Designing a minibinder for a ubiquitin-like domain-containing protein from Paniceae

The target is a ubiquitin-like domain-containing protein from Paniceae, possibly a single domain of it: MISRTMRATDELQVLMDFYYHTVPVVPHGEGVFCYKGEVLDGGLAPGDYGMASGDRIDFFLEMRPDTFVTVTVRDARGPEVTRTMRMTDAMQDLFEFYFEMTAHVDRGTGRFVFDGKRVKGEHTPEDLGMVNGDKIDFFEDLLAG

The starting design is a 63-residue minibinder: SSAKENIARLADYYYSVKGDDPKSVEIRAEANKEMDELLDKMEEEGDNAEFDMEGFEKKYFNQ

In silico complex, binder last:
Amino acid sequence: MISRTMRATDELQVLMDFYYHTVPVVPHGEGVFCYKGEVLDGGLAPGDYGMASGDRIDFFLEMRPDTFVTVTVRDARGPEVTRTMRMTDAMQDLFEFYFEMTAHVDRGTGRFVFDGKRVKGEHTPEDLGMVNGDKIDFFEDLLAG
Amino acid sequence: SSAKENIARLADYYYSVKGDDPKSVEIRAEANKEMDELLDKMEEEGDNAEFDMEGFEKKYFNQ
């Protein structure tokens, strides 16, 4: 259970983004948030749905094994970064998550390698033939500093 | 050994050699450099791209 205080006029996307940042096992943007049986629109506010203090929002996600893959990015200096994503998601999404989670690397630097090939942002796990537990190697830029 | 196997071995050296001493930094830098060049060759030549892994290992690990 995750709780967050919101104004009745704050966009619900703020709460949804907070949830995804807090629960990385859930692929970003997946699932639906529901209030009293109604699927919530992130662009609307609690007041648009008549929510009151202490009300409950439910989250639902159907995760079929052949639709998602859990991938780890190896890092030479920091902890490994693990995320679950759709087989059809762009690898760019994983790269951005990695840079967000990694303080010692400048965003957009270095390169990602899987199965002897550079991974491009437009590749998908399906394109690369990835399975659960696969690791992508991150290499920092050559000593240019 | 295939080019994919050599990439994996260079990556292992890159990840396994720890420390900030000059020798460790040099080994990681050279593994990184050689892997980058081999990746480029593989785009043109495929898995048959050649790399002298024995030479690399002798230079840095005296084998």

The site is a patch of target strands and loops. Target Val113 and Phe139 offer nonpolar surface, among charged residues that include target Arg111, Asp115, Arg118 and Asp137. Two binder helices lie against it. All structures and binding changes here are computed predictions, not laboratory measurements.

Each round mutates the running best, initially the starting design. Target residues are marked as such, and all others are the binder's.

Round 1. Is the interaction likely to be reinforced by Lys4→Ile and Lys18→Glu?

Result: No, it is predicted to be undermined. Lys4, on helix 1, forms a salt bridge with target Asp115, and Lys18, in a loop, hydrogen-bonds to the backbone of target Ala76. The variant cannot be placed reliably. Losing either lysine's positive group could be responsible, and neither mutation is kept.

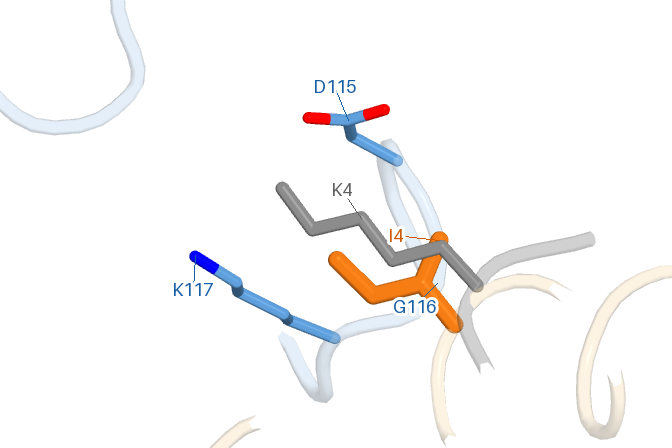
Lys4→Ile, with the old side chain in gray, the new one in orange, and target Asp115, Gly116 and Lys117 in blue. Dashes in these pictures mark polar contacts in a single prediction; a bond that most other predictions lack is treated as absent in the text.

Round 2. What happens to binding with Tyr14→Val, Lys18→Tyr and Glu43→Lys?

Result: Predicted binding gets weaker. In the running best, Tyr14 rests against target Ala76 and Phe139, Lys18 bonds to the target backbone, and Glu43 pairs with target Arg118. No dependable arrangement emerges for the variant. A lysine at 43 might repel that arginine, but its effect is not isolated.

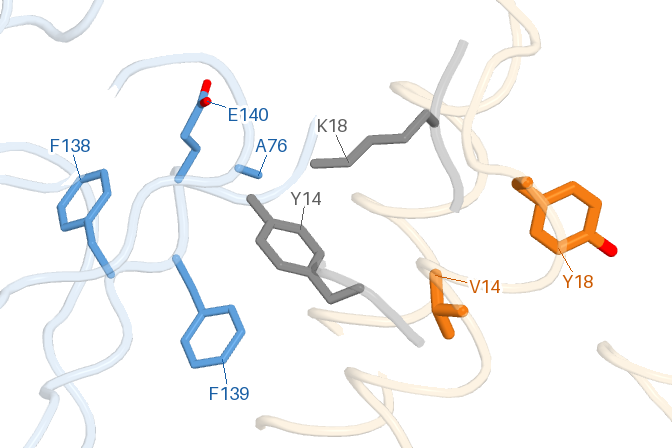
Tyr14→Val and Lys18→Tyr laid onto the earlier pose, near target Ala76, Phe139 and Glu140.

Round 3. If only variants that improve binding are worth making, does Tyr14→Leu with Tyr15→Leu and Asp36→Glu qualify?

Result: It doesn't; predicted binding is about flat. Both leucines still touch target Phe139, but the tyrosines' hydrogen bonds to the target backbone disappear, as do two bonds from Asn32. Glu36 preserves the salt bridges to target Arg111 and Arg118. Retaining nonpolar contact and negative charge may be enough to break even.

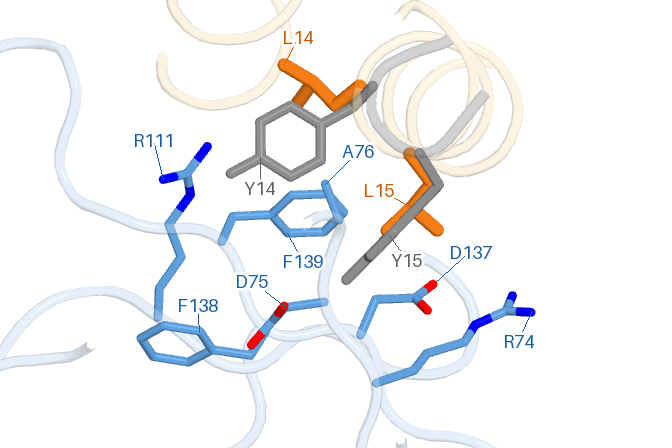
Tyr14→Leu and Tyr15→Leu near target Arg74, Asp75, Ala76 and Phe139.

Round 4. Would Leu39→Tyr make the design bind any differently from the running best?

Result: Yes, it is predicted to bind more weakly. Leu39, on helix 2, nestles against target Val113, Lys117 and Arg118. With tyrosine, the binder's placement becomes uncertain, perhaps because the rigid ring is too large for this spot.

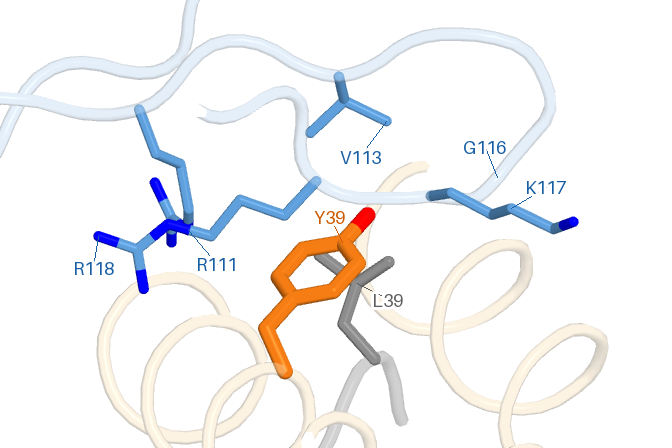
Leu39→Tyr near target Val113, Lys117 and Arg118.

Round 5. Which better describes the Tyr14→Val variant, a stronger binder than the running best or a weaker one?

Result: Neither; modelled binding is about equivalent. Valine keeps contact with target Phe139 but no longer reaches target Ala76 or the backbone of target Glu140. Tyr15 trades its bond to target Phe138 for one to target Asp137, Lys18 loses its backbone bond, and Glu43 gains a salt bridge with target Lys120. The ring at 14 seems dispensable, so the loss in round 2 probably involves the other mutations.

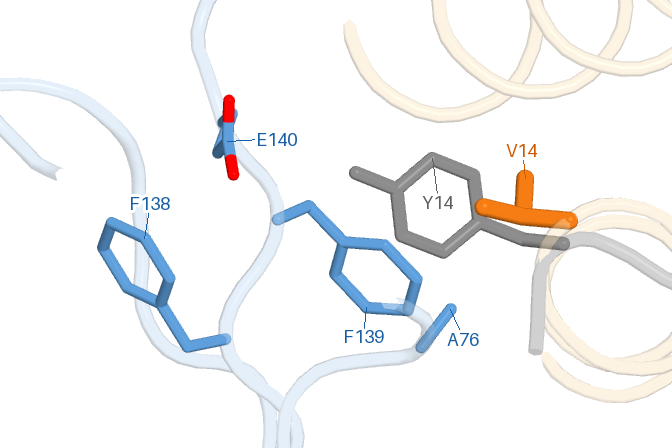
Tyr14→Val near target Ala76, Phe139 and Glu140.

Round 6. Does the Lys4→Tyr variant gain or lose affinity?

Result: It loses predicted affinity. Tyrosine cannot replace the salt bridge to target Asp115, and the variant has no clear binding position. Together with round 1, this suggests that the positive charge at 4 matters.

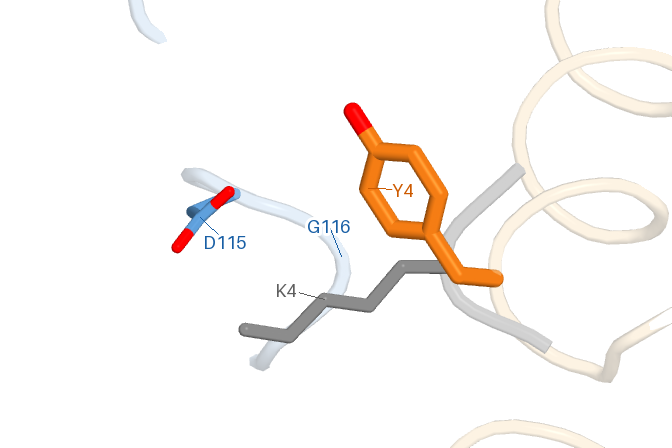
Lys4→Tyr near target Asp115 and Gly116.

Round 7. Is Met35→Tyr likely to reinforce the interaction?

Result: No, it is predicted to stay much as it is. Met35, on helix 2, lies against target Phe139. The variant sits differently on the target, with Tyr35 bonding to the backbone of target Glu140 and touching target Leu142. The new contacts may simply offset the old, and methionine stays.

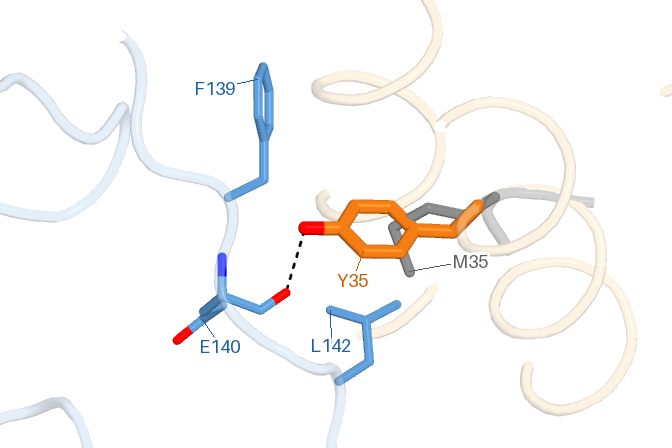
Met35→Tyr, with the old binder laid onto the new pose, near target Phe139, Glu140 and Leu142.

Round 8. What happens to binding if we go with Asp36→Tyr?

Result: Binding is predicted to weaken. Asp36, on helix 2, forms salt bridges with both target Arg111 and Arg118, whereas the variant finds no convincing fit. Glutamate is tolerated here in round 3, so the likely requirement is negative charge. The starting design remains the running best.

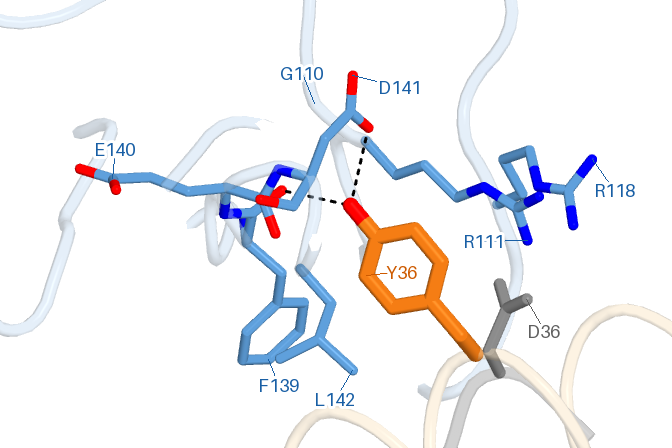
Asp36→Tyr near target Arg111, Arg118 and Leu142.

Round 9. Does Ala29→Gln with Leu39→Ile qualify as an improvement?

Result: It qualifies; predicted binding goes up. Gln29, like the alanine, only grazes target Leu142. Ile39 stays against target Val113 and Arg118 but leaves target Lys117, and the backbone of Asn32 loses its bond to target Arg111. These contacts do not explain the gain. Both mutations enter the running best.

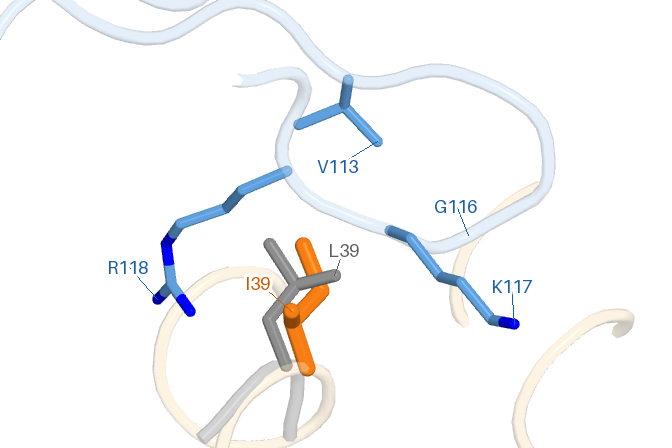
Leu39→Ile near target Val113, Lys117 and Arg118.

Round 10. Would Ile7→Tyr, Glu34→Gln and Glu37→Lys change how well the design binds?

Result: Yes, it is expected to bind more strongly. Ile7, on helix 1, touches only target Gly116. Tyr7 also reaches target Val113 and Phe139 and hydrogen-bonds to target Asp137, a setting that suits a nonpolar ring with a polar tip. Asn32 regains its backbone bond, while Met42 loses contact with target Gly116. Positions 34 and 37 make no lasting target contact before or after. Tyr7 is a plausible cause, though this round cannot isolate it, and all three are carried forward.

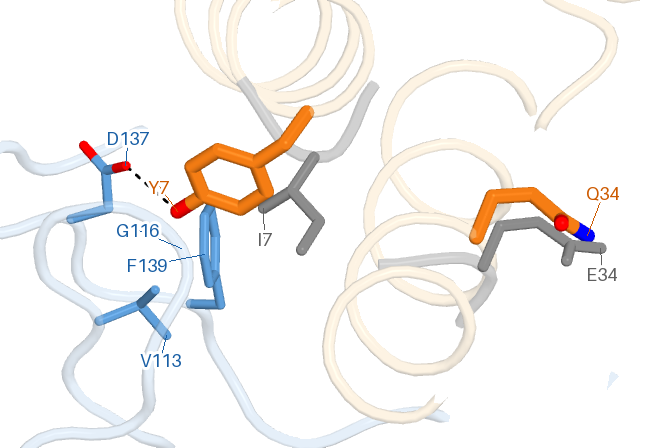
Ile7→Tyr and Glu34→Gln, shown with target Val113, Gly116, Asp137 and Phe139.

Round 11. Does Asp36→Tyr make this running best a stronger binder or a weaker one?

Result: A far weaker one, by prediction. Asp36 here touches target Leu142 as well as bridging target Arg111 and Arg118. Tyrosine again leaves the binder without a trustworthy placement, so gains elsewhere apparently cannot cover for the missing acid.

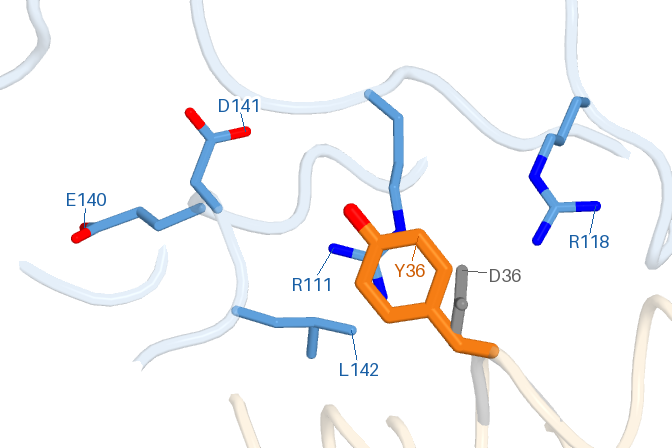
Asp36→Tyr laid onto the earlier pose, near target Arg111, Arg118 and Leu142.

Round 12. Is affinity gained or lost with Gln29→Asp?

Result: Predicted affinity drops. In the running best, Gln29 on helix 2 now leans on target Leu143, while aspartate holds no consistent contact. It may be too short, and its charge may be unwelcome near target Glu140 and Asp141. Glutamine stays.

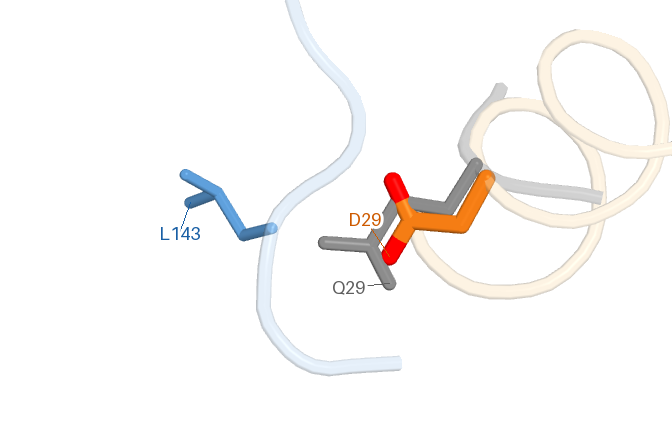
Gln29→Asp near target Leu143.

Round 13. Is the interaction likely to be reinforced by Tyr7→Val?

Result: No, it is predicted to be greatly undermined. Valine only brushes target Gly116, giving up the packing against target Val113 and Phe139 and the bond to target Asp137. Asn32 also loses its backbone bond, although Lys4 gains packing against target Asp115. This single mutation supports the idea that the reach and hydroxyl of Tyr7 matter.

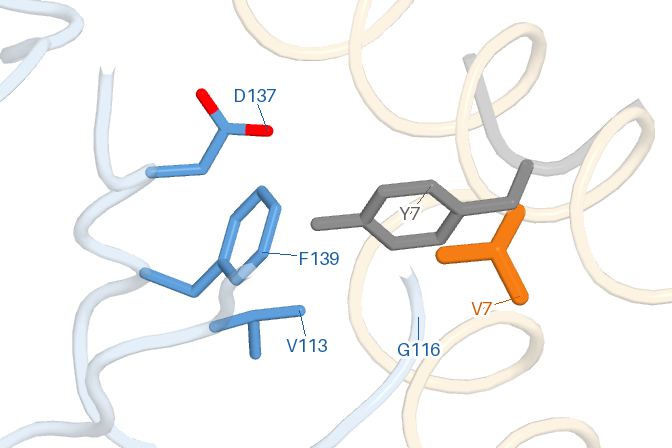
Tyr7→Val near target Val113, Gly116, Asp137 and Phe139.

Round 14. What happens to binding with Asp40→Gln?

Result: Modelled binding gets weaker. Asp40, on helix 2, forms a salt bridge with target Arg118, and neutral glutamine makes no stable contact. Ile39 and Glu43 also lose hold of that arginine, and Ala11 parts from target Phe139. Asp40 may help position the arginine for its neighbors, and it is retained.

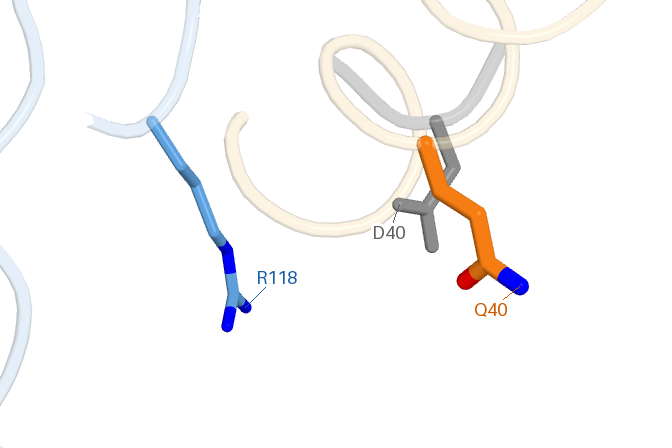
Asp40→Gln near target Arg118.

Round 15. On a budget that covers only improved binders, does Ala31→Ile qualify?

Result: It does; computed binding goes up. Neither residue at this helix 2 position holds a target contact. Elsewhere, Gln29 gains a bond to the backbone of target Asp141 and Lys4 settles against target Asp115, while Ala11 leaves target Phe139 and Arg28 approaches the like-charged target Arg77. The benefit seems indirect, perhaps through how the helices sit together. This variant becomes the running best.

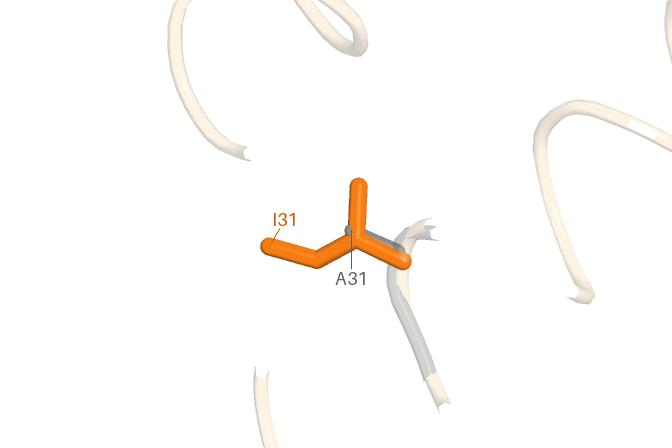
Ala31→Ile, with no target residue close enough to be drawn.

Round 16. Would Lys33→Arg and Ile39→Phe leave the design binding any differently?

Result: Yes, it is predicted to bind far more weakly. Position 33 only skims target Leu142 either way, and Phe39 meets target Val113, Gly116 and Arg118 just as Ile39 does. Asn32 loses its backbone bond, and Ala11 returns to target Phe139. These small shifts hardly explain so large a drop. Crowding by a ring at 39 would fit round 4, but Arg33 may contribute.

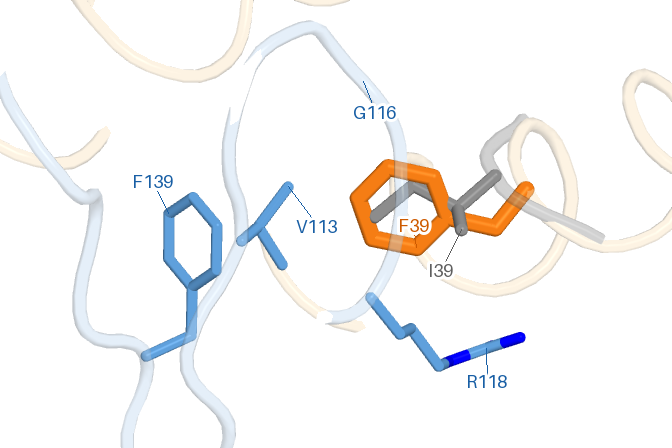
Ile39→Phe near target Val113, Gly116 and Arg118.

Round 17. Is the variant with Gln29→Val, Asn32→Ile and Lys33→Phe a stronger binder or a weaker one?

Result: It is predicted to be far weaker. Gln29 bonds to the backbone of target Asp141, and Asn32 to target Arg111 and the backbone of target Glu140. Both rest on target Leu142, which Lys33 just reaches. The variant cannot be positioned with confidence. Its nonpolar side chains cannot make those hydrogen bonds, a likely cause, though no single mutation can be blamed.

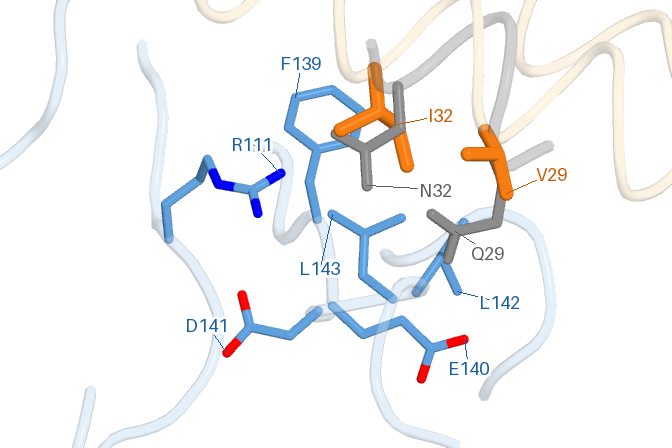
Asn32→Ile and Gln29→Val near target Arg111, Glu140, Asp141 and Leu142.

The overall best is the round 15 design, carrying Ile7→Tyr, Ala29→Gln, Ala31→Ile, Glu34→Gln, Glu37→Lys and Leu39→Ile. It is predicted to bind far better than the start, with moderate confidence in the modelled interface.

Its sequence is: SSAKENYARLADYYYSVKGDDPKSVEIRQEINKQMDKLIDKMEEEGDNAEFDMEGFEKKYFNQ

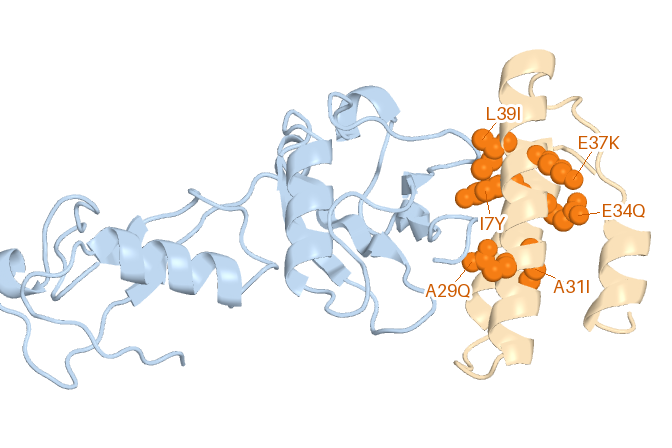
The final complex, with the target pale blue, the binder pale orange, and side chains that differ from the start as orange spheres.

On helix 1, the predictions favor a positive charge at 4 for target Asp115, and tyrosine at 7 to cover target Val113 and Phe139 while bonding to target Asp137. Positions 14 and 15 appear to tolerate smaller nonpolar side chains. On helix 2, they favor acids at 36 and 40, and possibly 43, facing target Arg111 and Arg118. They also favor a branched aliphatic residue at 39, isoleucine away from the interface at 31, and hydrogen-bonding amides at 29 and probably 32. They argue against removing the charges at 4, 36 or 40, shrinking 7 to valine, putting aspartate at 29, placing a ring at 39, or making 29, 32 and 33 nonpolar together.